The target is a DUF2187 domain-containing protein from Bacillales, and the sequence below may be only one domain of it. The binder is an antibody Fv, a heavy-chain and a light-chain variable domain, with residues numbered sequentially along each chain.

Target sequence: MSVNEFFDWKINLDDELYAVIDEKARKMVVMGDFMELTAVLWLDRNDVLQLKPTWDCVISIDDATKQITIRSAASLNMKEEC

Starting design: VH: QVQLVQSGAEVKKPGSSVKVSCKASGGTLSNSVVSWVRQAPGQGLEWMGWIHVEYGIANYAQKFQGRVIITADESSNTAYMELNSLKSEDTAVYYCAKAEGKRRRGKYYVDGSRFDIWGQGTMVTVSS VL: DIVLTQTPLSLPVSLGDQASISCRSSQSLLLKSGKTSLHWYLQKPGQSPKLLIYKVSERASGVPDRFSGSGSGTDFTLKISRVEAEDLGVYFCSQLHKPPSRTFGAGTKLELK

Predicted starting complex, target first:
């Protein structure tokens, strides 16, 4: 797991995942080992975190601690679409 | 099949900037990661960075951080690479490249780990 | 960054020869998924590179079966069973291991003796 700071949020990523953050655009993309887009996160105009999962991931959200965990479905032996 | 067509050759002076375009036809770049790779004369290939076109987020090789800007215009189906503060060692052919996408369960999946589709290359000559 | 070392840098052949090109990585390219992001490209004179082999051993569309890839971990090999004139050019290996970056080997020039 790696921890990625995104404004007030901590984004915990599986070892097979990495983030690219554009703070000016208030946006993050989460990529897999093969540069496959796995999720997109952004802050909207009301500073509410938005999340769009795209493929092969499992997501857990803890609003109280402002943490999100994203796991590759392959890492969890899951084949389901997010 | 998607084809990538790049802008024409350029001759530049040291200290100037160049912006190379990469326009796609036969398909959209929107779900794509577009990479830029350069090749100095008689030399190997050097990856510069990529952009995810739909979301406009770019990532750069450490060597080029601060000098390269990679952008995209989704509406014109075009990616761009701008290299600033040019030096004679920046003389190279610049390529755009991407993976071919496929559909799986109604979703569009792009395996960006390989470059299936390459532009024709753009020669940039930096002469003192 | 991960360094890819290709050997030989130049490989003179006669048409019909078997050719073998090595790519060695400075660290293991094996992913937790059990897959390996090692690819091979051929660049013919005056052309853009073209994908030849992906994920160690998978032939790209239209690539003849005289090309084969093998290897694991840090050691990878491209073989050509019988070299034809259209196979001449520079071969590059490339890797994406837990990206932020892609790296290429320096290339192996396959040329006539």
């Amino acid at each position: 797991m790696s921890v990625n700071e995104f404004f007030d949020w901590k984004i915990n990523l599986d070892d097979e995942l990495y983030a690219v953050i554009d703070e000016k655009a208030r946006k993050m993309v989460v990529m897999g080992d093969f540069m496959e887009l796995t999720a997109v996160l952004w802050l909207d105009r009301n500073d509410v975190l938005q999340l769009k999962p795209t493929w092969d991931c499992v997501i857990s959200i803890d609003d109280a601690t402002k943490q999100i965990t994203i796991r590759s479905a392959a890492s969890l032996n899951m084949k389901e679409e997010c | 099949q998607v084809q990538l067509v790049q802008s024409g050759a350029e001759v530049k002076k040291p200290g100037s900037s160049v912006k190379v375009s990469c326009k796609a036809s036969g398909g959209t770049l929107s779900n794509s990661v577009v990479s830029w790779v350069r090749q100095a004369p008689g030399q190997g290939l050097e990856w510069m960075g990529w952009i995810h076109v739909e979301y406009g987020i770019a990532n750069y090789a450490q060597k080029f951080q601060g000098r390269v800007i990679i952008t995209a215009d989704e509406s014109s189906n075009t990616a761009y690479m701008e290299l600033n503060s040019l030096k004679s060692e920046d003389t190279a052919v610049y390529y755009c490249a991407k993976a071919e996408g496929k559909r799986r369960r109604g979703k569009y999946y792009v395996d960006g780990s390989r470059f299936d589709i390459w532009g024709q290359g753009t020669m940039v000559t930096v002469s003192s | 960054d991960i360094v890819l070392t290709q050997t030989p840098l130049s490989l003179p052949v006669s048409l019909g020869d078997q050719a073998s090109i090595s790519c060695r990585s400075s660290q293991s390219l094996l992913l937790k998924s059990g897959k390996t992001s090692l690819h091979w490209y051929l660049q013919k004179p005056g052309q853009s590179p073209k994908l030849l082999i992906y994920k160690v051993s998978e032939r790209a569309s239209g690539v003849p079966d005289r090309f084969s890839g093998s290897g694991s971990g840090t050691d990878f090999t491209l073989k050509i069973s019988r070299v034809e004139a259209e196979d001449l050019g520079v071969y590059f290996c490339s890797q994406l291991h837990k990206p932020p970056s892609r790296t290429f080997g320096a290339g192996t020039k396959l040329e006539l003796k």

The site on the target combines strand residues (Y18, V20, D22, K27, V29, M31 and V40) with loop residues (D15, E16, A25 and G32 through L37). It is mixed in character: nonpolar side chains such as V20, V29, M31, M35 and L37 form a greasy surface, F34 adds an aromatic ring, and D15, D22, D33 and E36 bring negative charge.

In the starting design, heavy-chain W50, H52, Y55, I57 and N59 covered the strands and L37. Heavy-chain G112 and S113 paired backbone to backbone with target F34, while K107 and Y109 lay against target W55. On the light chain, L31, K35, S37 and K55 gathered around F34, K32 formed a salt bridge with D15, L96 met M35, and P99 met Y18 and D33. Every structure and outcome here is a model's computed opinion of the interface; nothing was measured in a laboratory.

The first trial paired heavy-chain edits A58R and Y109L. The double mutant came out behind the starting design in the prediction, so neither edit was kept. A58 had only grazed target V20, while Y109 had rested against W55. The model could not place either replacement reliably. Leucine gives up tyrosine's aromatic ring, which may have cost something beside W55, but the arginine could equally be at fault.

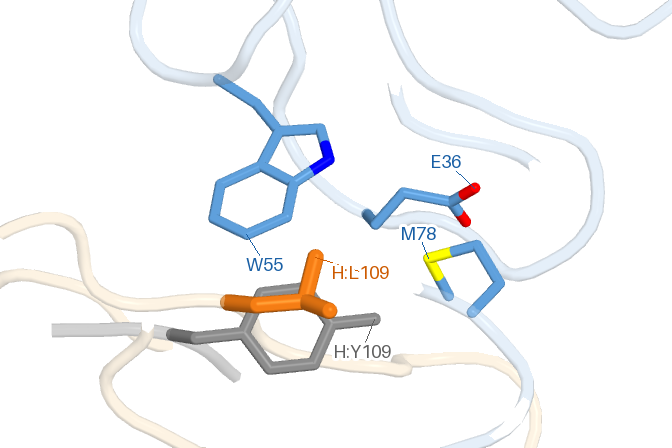
Heavy-chain Y109L, with the old side chain in gray, the new one in orange and target residues E36, W55 and M78 in blue. In every panel, a dashed line is a polar contact in that particular model; some don't hold up in repeat predictions, and the text doesn't count them.

The next trial made one heavy-chain edit, H52F. It was predicted to bind better than the start and became the best design so far. H52 had touched only L37; F52 reached M31 and M35 as well. A nonpolar aromatic ring probably suits this greasy patch better than the more polar histidine. Elsewhere, light-chain S33 gained a hydrogen bond to D33 and light-chain K98 met Y18, while heavy-chain Y55 lost its hydrogen bond to K52 and I57 lost contact with V20 and M28.

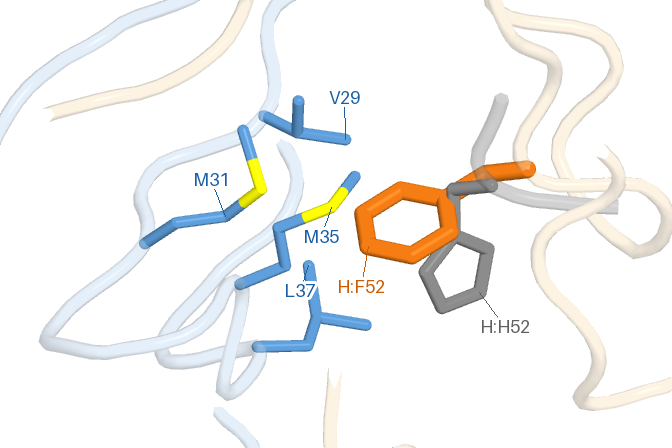
Heavy-chain H52F beside target residues V29, M31, M35 and L37.

With F52 in place, the third trial combined heavy-chain R105Y with light-chain K55Y. The calculation disfavored the pair, and the best design so far stayed as it was. R105 had formed a salt bridge with target E80, and Y105 held no lasting contact. On the light chain, Y55 still covered F34, as K55 had. Heavy-chain D111 picked up F34, but heavy-chain S113 and light-chain L31 let go of it. An uncharged tyrosine cannot replace the salt bridge, a possible reason for the result, though the two edits were not separated.

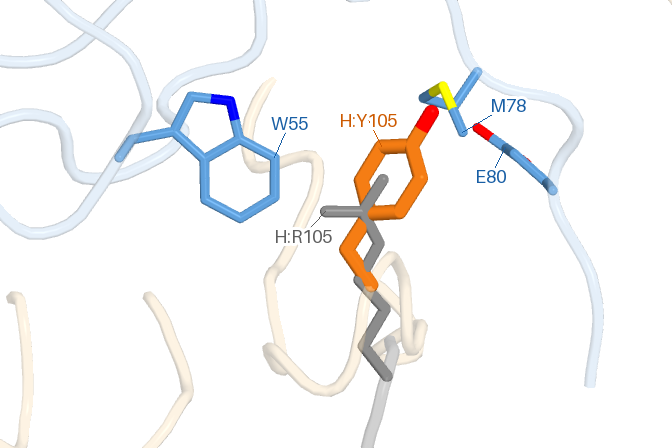
Heavy-chain R105Y, with target residues W55, M78 and E80.

Heavy-chain A58Y and light-chain K35W came together in the fourth trial. Predicted affinity decreased sharply, and both were dropped. A58 had lightly brushed D22, and K35 had lain along F34. Neither new aromatic residue received a trustworthy position. Both are bulkier than what they replaced, so crowding is a plausible cause, but the trial cannot say at which site.

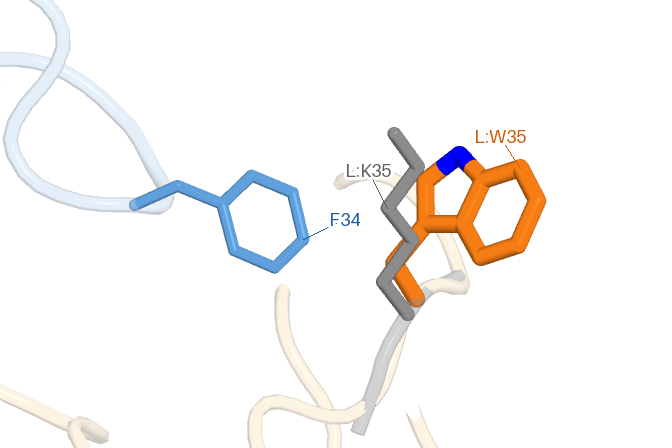
Light-chain K35W, with target residue F34.

The fifth trial changed heavy-chain D111 alone, to tyrosine (D111Y). The edit was predicted to bind far worse, and D111 was retained. The aspartate had made only slight contact with F34, and the model gave no dependable placement for Y111. So small a contact does not explain so large a drop. Perhaps the loop cannot accommodate the much larger, uncharged side chain here.

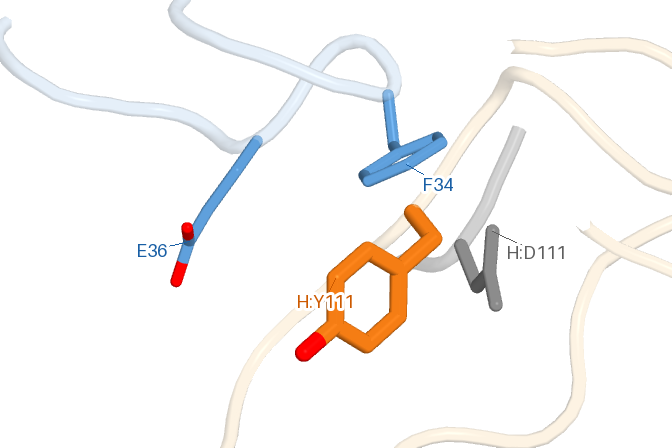
Heavy-chain D111Y, with target residues F34 and E36.

Trial six joined heavy-chain A58M to light-chain S33Y. This combination fell far behind in the prediction, leaving the best design so far unchanged. A58 had a faint contact with D22, whereas S33 held a hydrogen bond to D33. The replacements could not be located with any certainty. Both edits add considerable bulk, which may be the trouble, but the blame cannot be divided between them.

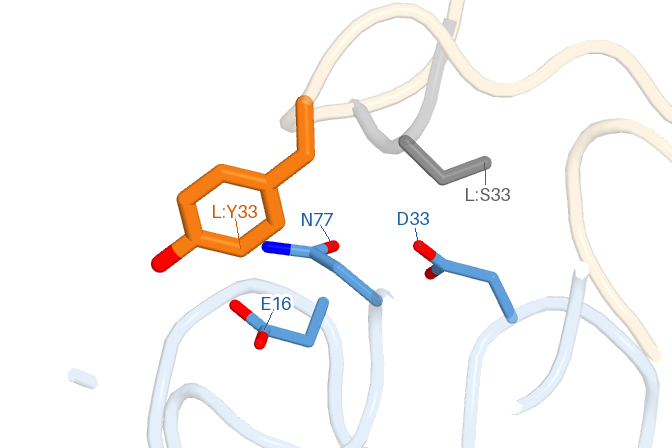
Light-chain S33Y, with target residues E16, D33 and N77.

In the seventh trial, the heavy chain took R105H and S113M together. The calculation strongly disfavored them, and they were not carried forward. R105 had its salt bridge with E80, and S113 sat against F34. Neither H105 nor M113 was placed convincingly. Histidine is a weaker source of positive charge than arginine, which might matter opposite E80, but the much larger residue at 113 is an equally live suspect.

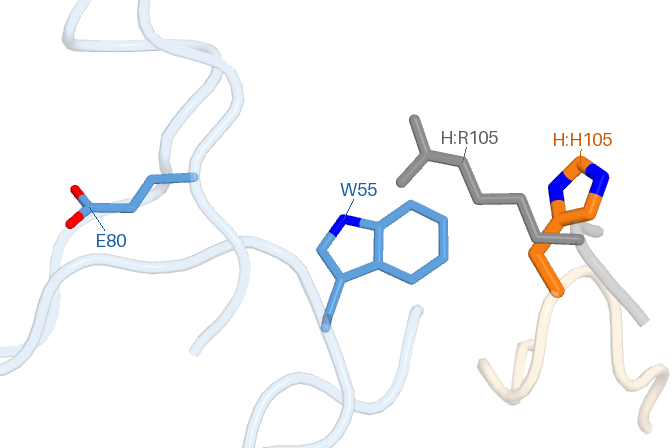
Heavy-chain R105H, with target residues W55 and E80.

The eighth trial tested heavy-chain I57H with light-chain K98Y. It was predicted to diminish binding greatly, and the best design so far held its place. I57 had covered K27 and V29, and K98 had lain against Y18. Both contacts became uncertain in the new model. Swapping nonpolar isoleucine for polar histidine looks unfavorable beside V29, although K98Y may have contributed.

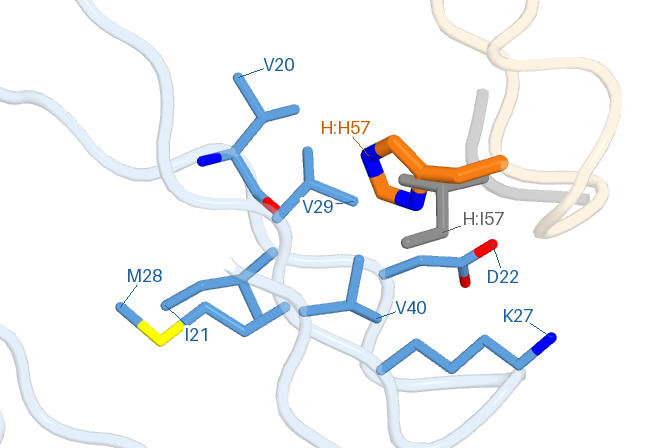
Heavy-chain I57H, with target residues V20, I21, D22, K27, M28, V29 and V40.

Two heavy-chain edits, Y55F and G112S, made up the ninth trial. They came out behind in the prediction and were set aside. Yet F55 kept everything Y55 had: a backbone hydrogen bond to K27 and contact with L37 and V40. S112 kept the backbone pairing with F34 and added contact with M35. Heavy-chain E54 even gained a salt bridge with K52, D111 reached F34, and S113 paired with F34 through its backbone. The listed contacts do not explain the decline.

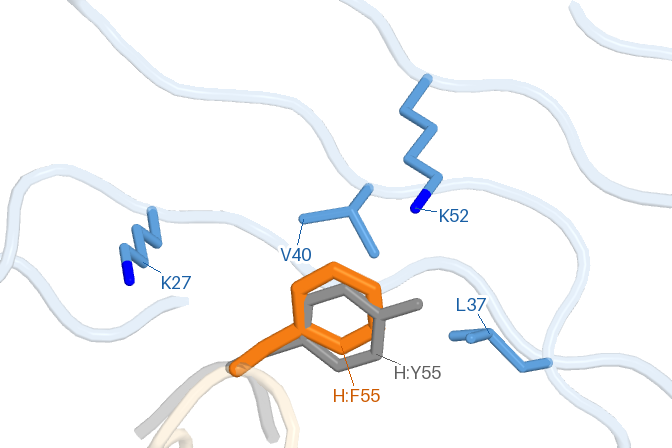
Heavy-chain Y55F, with target residues K27, L37, V40 and K52.

Trial ten brought together heavy-chain R105M and light-chain S37K. The pair was predicted to bind worse, so the best design so far remained the one with F52 alone. R105 lost its salt bridge with E80, and M105 only skimmed D56. K37, by contrast, gained a salt bridge with D33, a side-chain hydrogen bond to that residue's backbone, and contact with F34; S37 had merely grazed F34. The whole pose shifted, however, and heavy-chain V33 left M35, light-chain L31 left F34 and light-chain K98 left Y18. Those losses may have outweighed the new charge pairing.

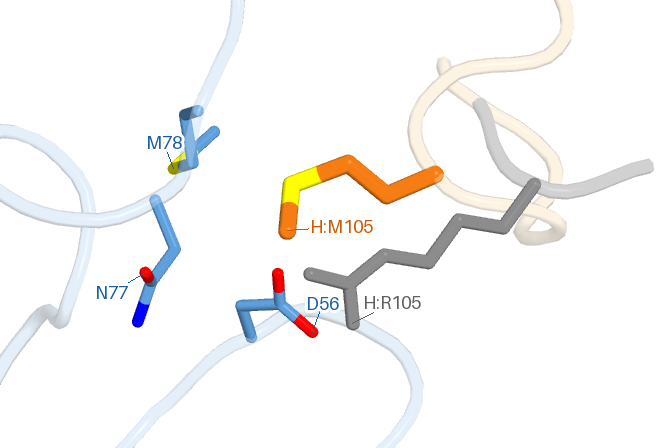
Heavy-chain R105M, with the old binder laid onto the new pose and target residues D56, N77 and M78.

The eleventh trial made two heavy-chain edits, W50I and Y109K. Predicted affinity increased, and both joined F52 in the best design so far. I50 touched only M35, where W50 had also covered V20 and M31. K109 kept Y109's contact with E36 and added W55. Light-chain P99 gained D33, while heavy-chain V33 lost M35 and light-chain K98 lost Y18. A positive lysine is a sensible neighbor for negative E36, but the trial does not show which edit brought the gain.

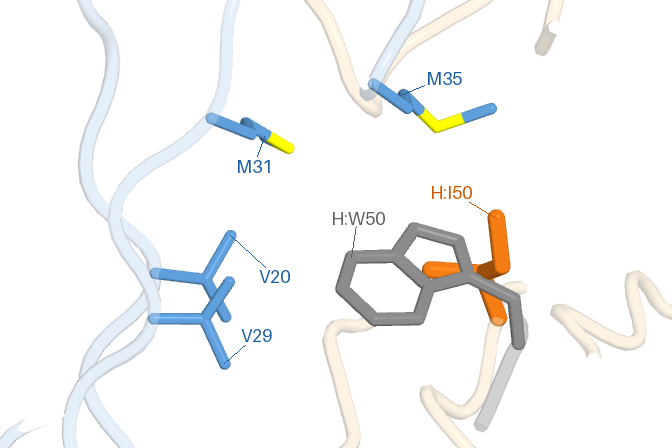
Heavy-chain W50I, with target residues V20, V29, M31 and M35.

Heavy-chain R105Y returned in trial twelve, this time alone. The prediction barely moved, and the edit was not adopted. In this newer background R105 no longer had a lasting contact with the target, so there was probably little left to lose. Y105 settled against C82, while light-chain S33 lost its hydrogen bond to D33.

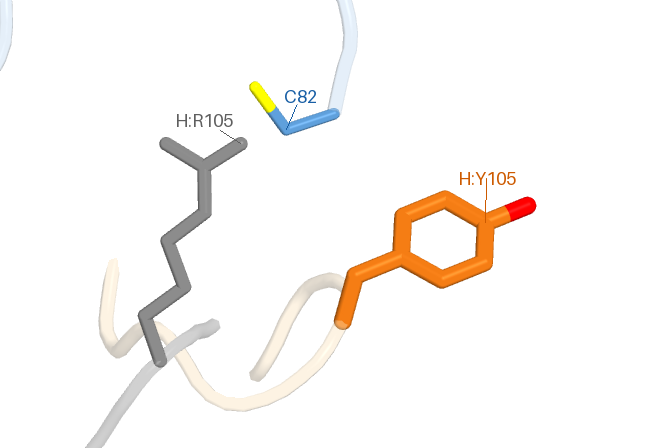
Heavy-chain R105Y, with the old binder laid onto the new pose and target residue C82.

Trial thirteen replaced the phenylalanine gained earlier, through heavy-chain F52R. The calculation disfavored it heavily, and F52 stayed. The ring had been resting on V29 and M31, and the model found no reliable position for R52. A positively charged side chain is likely a poor match for that nonpolar surface.

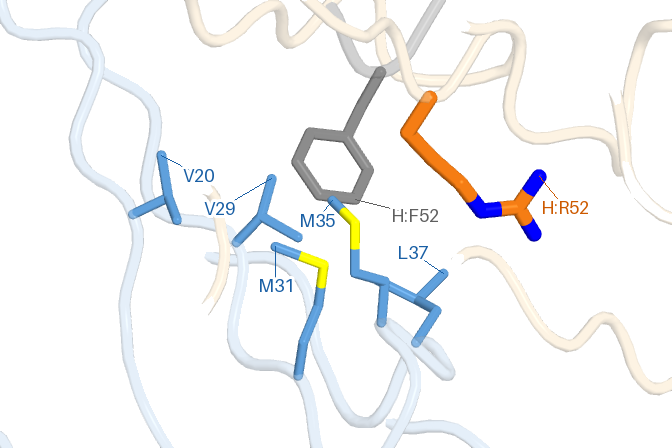
Heavy-chain F52R, with target residues V20, V29, M31, M35 and L37.

Heavy-chain Y55F was tried again in trial fourteen, now with light-chain S37N. The outcome was about level with the best design so far, which was left unaltered. F55 again preserved the backbone hydrogen bond to K27 and the contact with L37 and V40. N37 gained a side-chain hydrogen bond to the backbone of D33 and firmer contact with F34. Against that, heavy-chain K109 lost E36 and light-chain P100 lost M31. Gains and losses may roughly have cancelled.

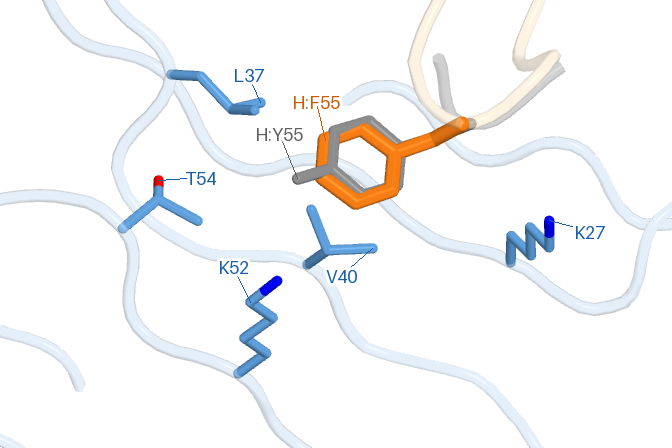
Heavy-chain Y55F, with target residues K27, L37, V40, K52 and T54.

Trial fifteen placed an aspartate at heavy-chain position 105 (R105D). It was predicted to bind about as well as before, and R105 was kept. Neither residue had a steady contact with the target. That even a reversal of charge made no clear difference suggests that this position now lay outside the working interface.

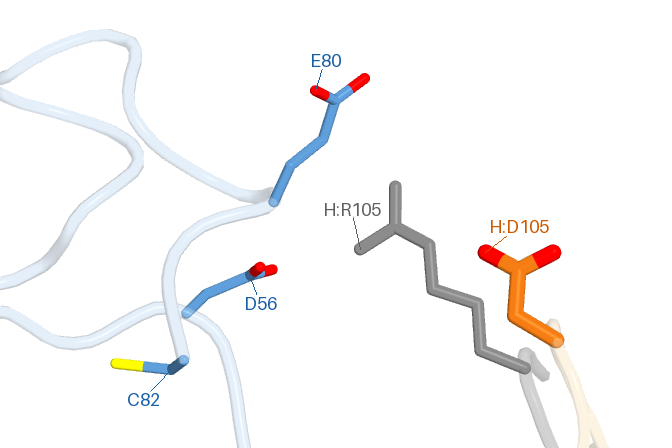
Heavy-chain R105D, with target residues D56, E80 and C82.

The sixteenth trial was the modest-looking heavy-chain edit V110L. It was predicted to diminish binding severely, and V110 was retained. The valine had lightly touched F34, M35 and E36; the leucine touched only E36, and faintly. The pose shifted: heavy-chain I57 gained D22, but K107 lost W55 and K109 lost E36. Both residues are nonpolar, so leucine's slightly larger size is the likelier problem.

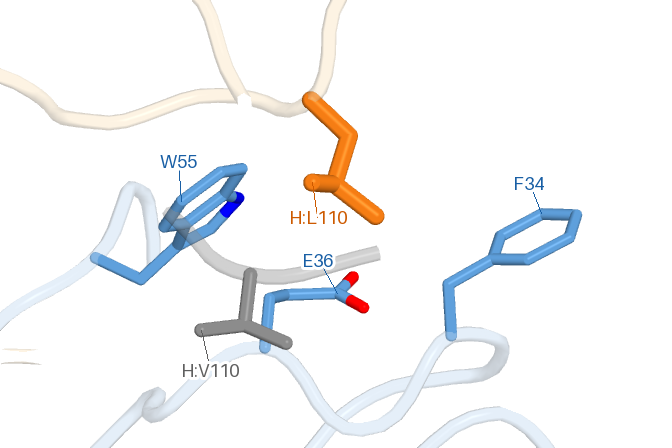
Heavy-chain V110L, with the old binder laid onto the new pose and target residues F34, E36 and W55.

In trial seventeen the heavy chain received A58Y and R105F. The pair fell far behind in the prediction and went no further. A58 had brushed V20 and D22, R105 had no steady contact, and neither aromatic replacement could be placed reliably. Since position 105 had just accepted tyrosine and aspartate without clear harm, A58Y is the stronger suspect, though R105F was never tested alone.

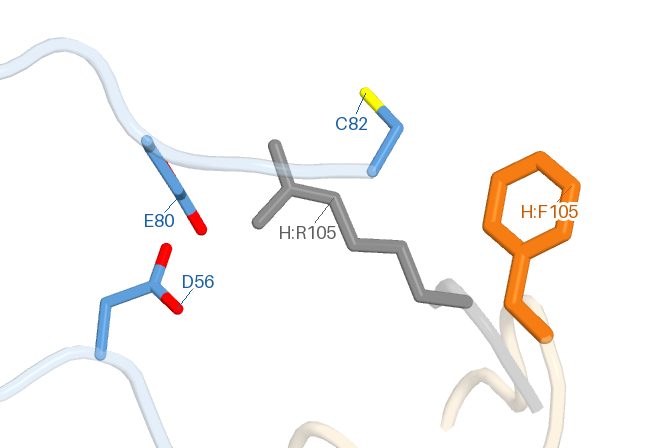
Heavy-chain R105F, with target residues D56, E80 and C82.

Trial eighteen paired heavy-chain I57V with K102H. It came out ahead in the prediction, and both edits were carried forward. I57 had covered K27 and V29; V57 covered those and also V20 and D22. Neither K102 nor H102 had a steady contact with the target. The neighboring A58 gained a backbone hydrogen bond to D22. Valine stays nonpolar while being slightly smaller, which may have allowed a closer fit, but the share owed to K102H is unknown.

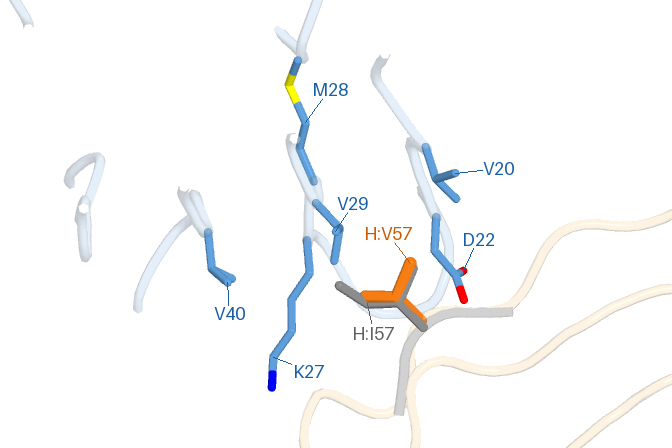
Heavy-chain I57V, with target residues V20, D22, K27, M28, V29 and V40.

That last design was the overall best, and it was predicted to bind far better than the start. It carried five heavy-chain changes, W50I, H52F, I57V, K102H and Y109K, and an unchanged light chain.

Final design: VH: QVQLVQSGAEVKKPGSSVKVSCKASGGTLSNSVVSWVRQAPGQGLEWMGIIFVEYGVANYAQKFQGRVIITADESSNTAYMELNSLKSEDTAVYYCAKAEGHRRRGKYKVDGSRFDIWGQGTMVTVSS VL: DIVLTQTPLSLPVSLGDQASISCRSSQSLLLKSGKTSLHWYLQKPGQSPKLLIYKVSERASGVPDRFSGSGSGTDFTLKISRVEAEDLGVYFCSQLHKPPSRTFGAGTKLELK

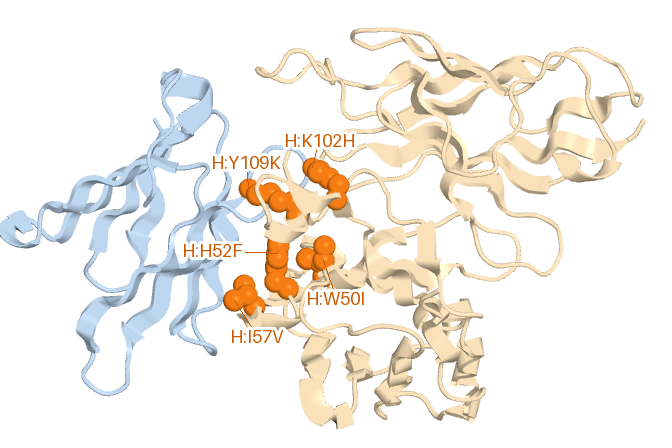
The whole final complex, with the target in pale blue, the binder in pale orange and the side chains that differ from the start as orange spheres.

Taken together, the predictions favor a binder that meets this target's nonpolar strands with nonpolar side chains. The clearest case is heavy-chain position 52, where phenylalanine was favored over histidine and arginine was strongly disfavored. Position 57 appears to want a compact nonpolar residue: valine appeared in a favored pair and histidine in a disfavored one. Position 55 can probably be tyrosine or phenylalanine, since both kept the same contacts, though phenylalanine was never tried alone. Isoleucine at 50 and lysine at 109 worked as a pair, and their separate worth is unknown.

Size deserves equal care. Heavy-chain V110 and D111 are best left alone, as single edits to leucine and tyrosine were both strongly disfavored. Alanine at 58 also looks worth keeping: arginine, tyrosine and methionine all appeared in losing pairs, though never by themselves. Heavy-chain G112 and S113 meet F34, partly through the backbone, and no edit there helped. Position 105 is more forgiving in the later background, where tyrosine and aspartate changed little, so it offers freedom rather than an obvious route to stronger predicted binding.

On the light chain, the predictions favor keeping L31, K35, K55 and L96 around F34, K32 in its salt bridge with D15, S33 near D33, and P99 and P100 against the neighboring strands. Position 37 showed that a new polar or charged contact with D33 is not enough if other contacts are lost in exchange. The safest reading is to match greasy surface with greasy side chains, place positive charge near the acidic residues, and avoid bulk where the binder already fits closely.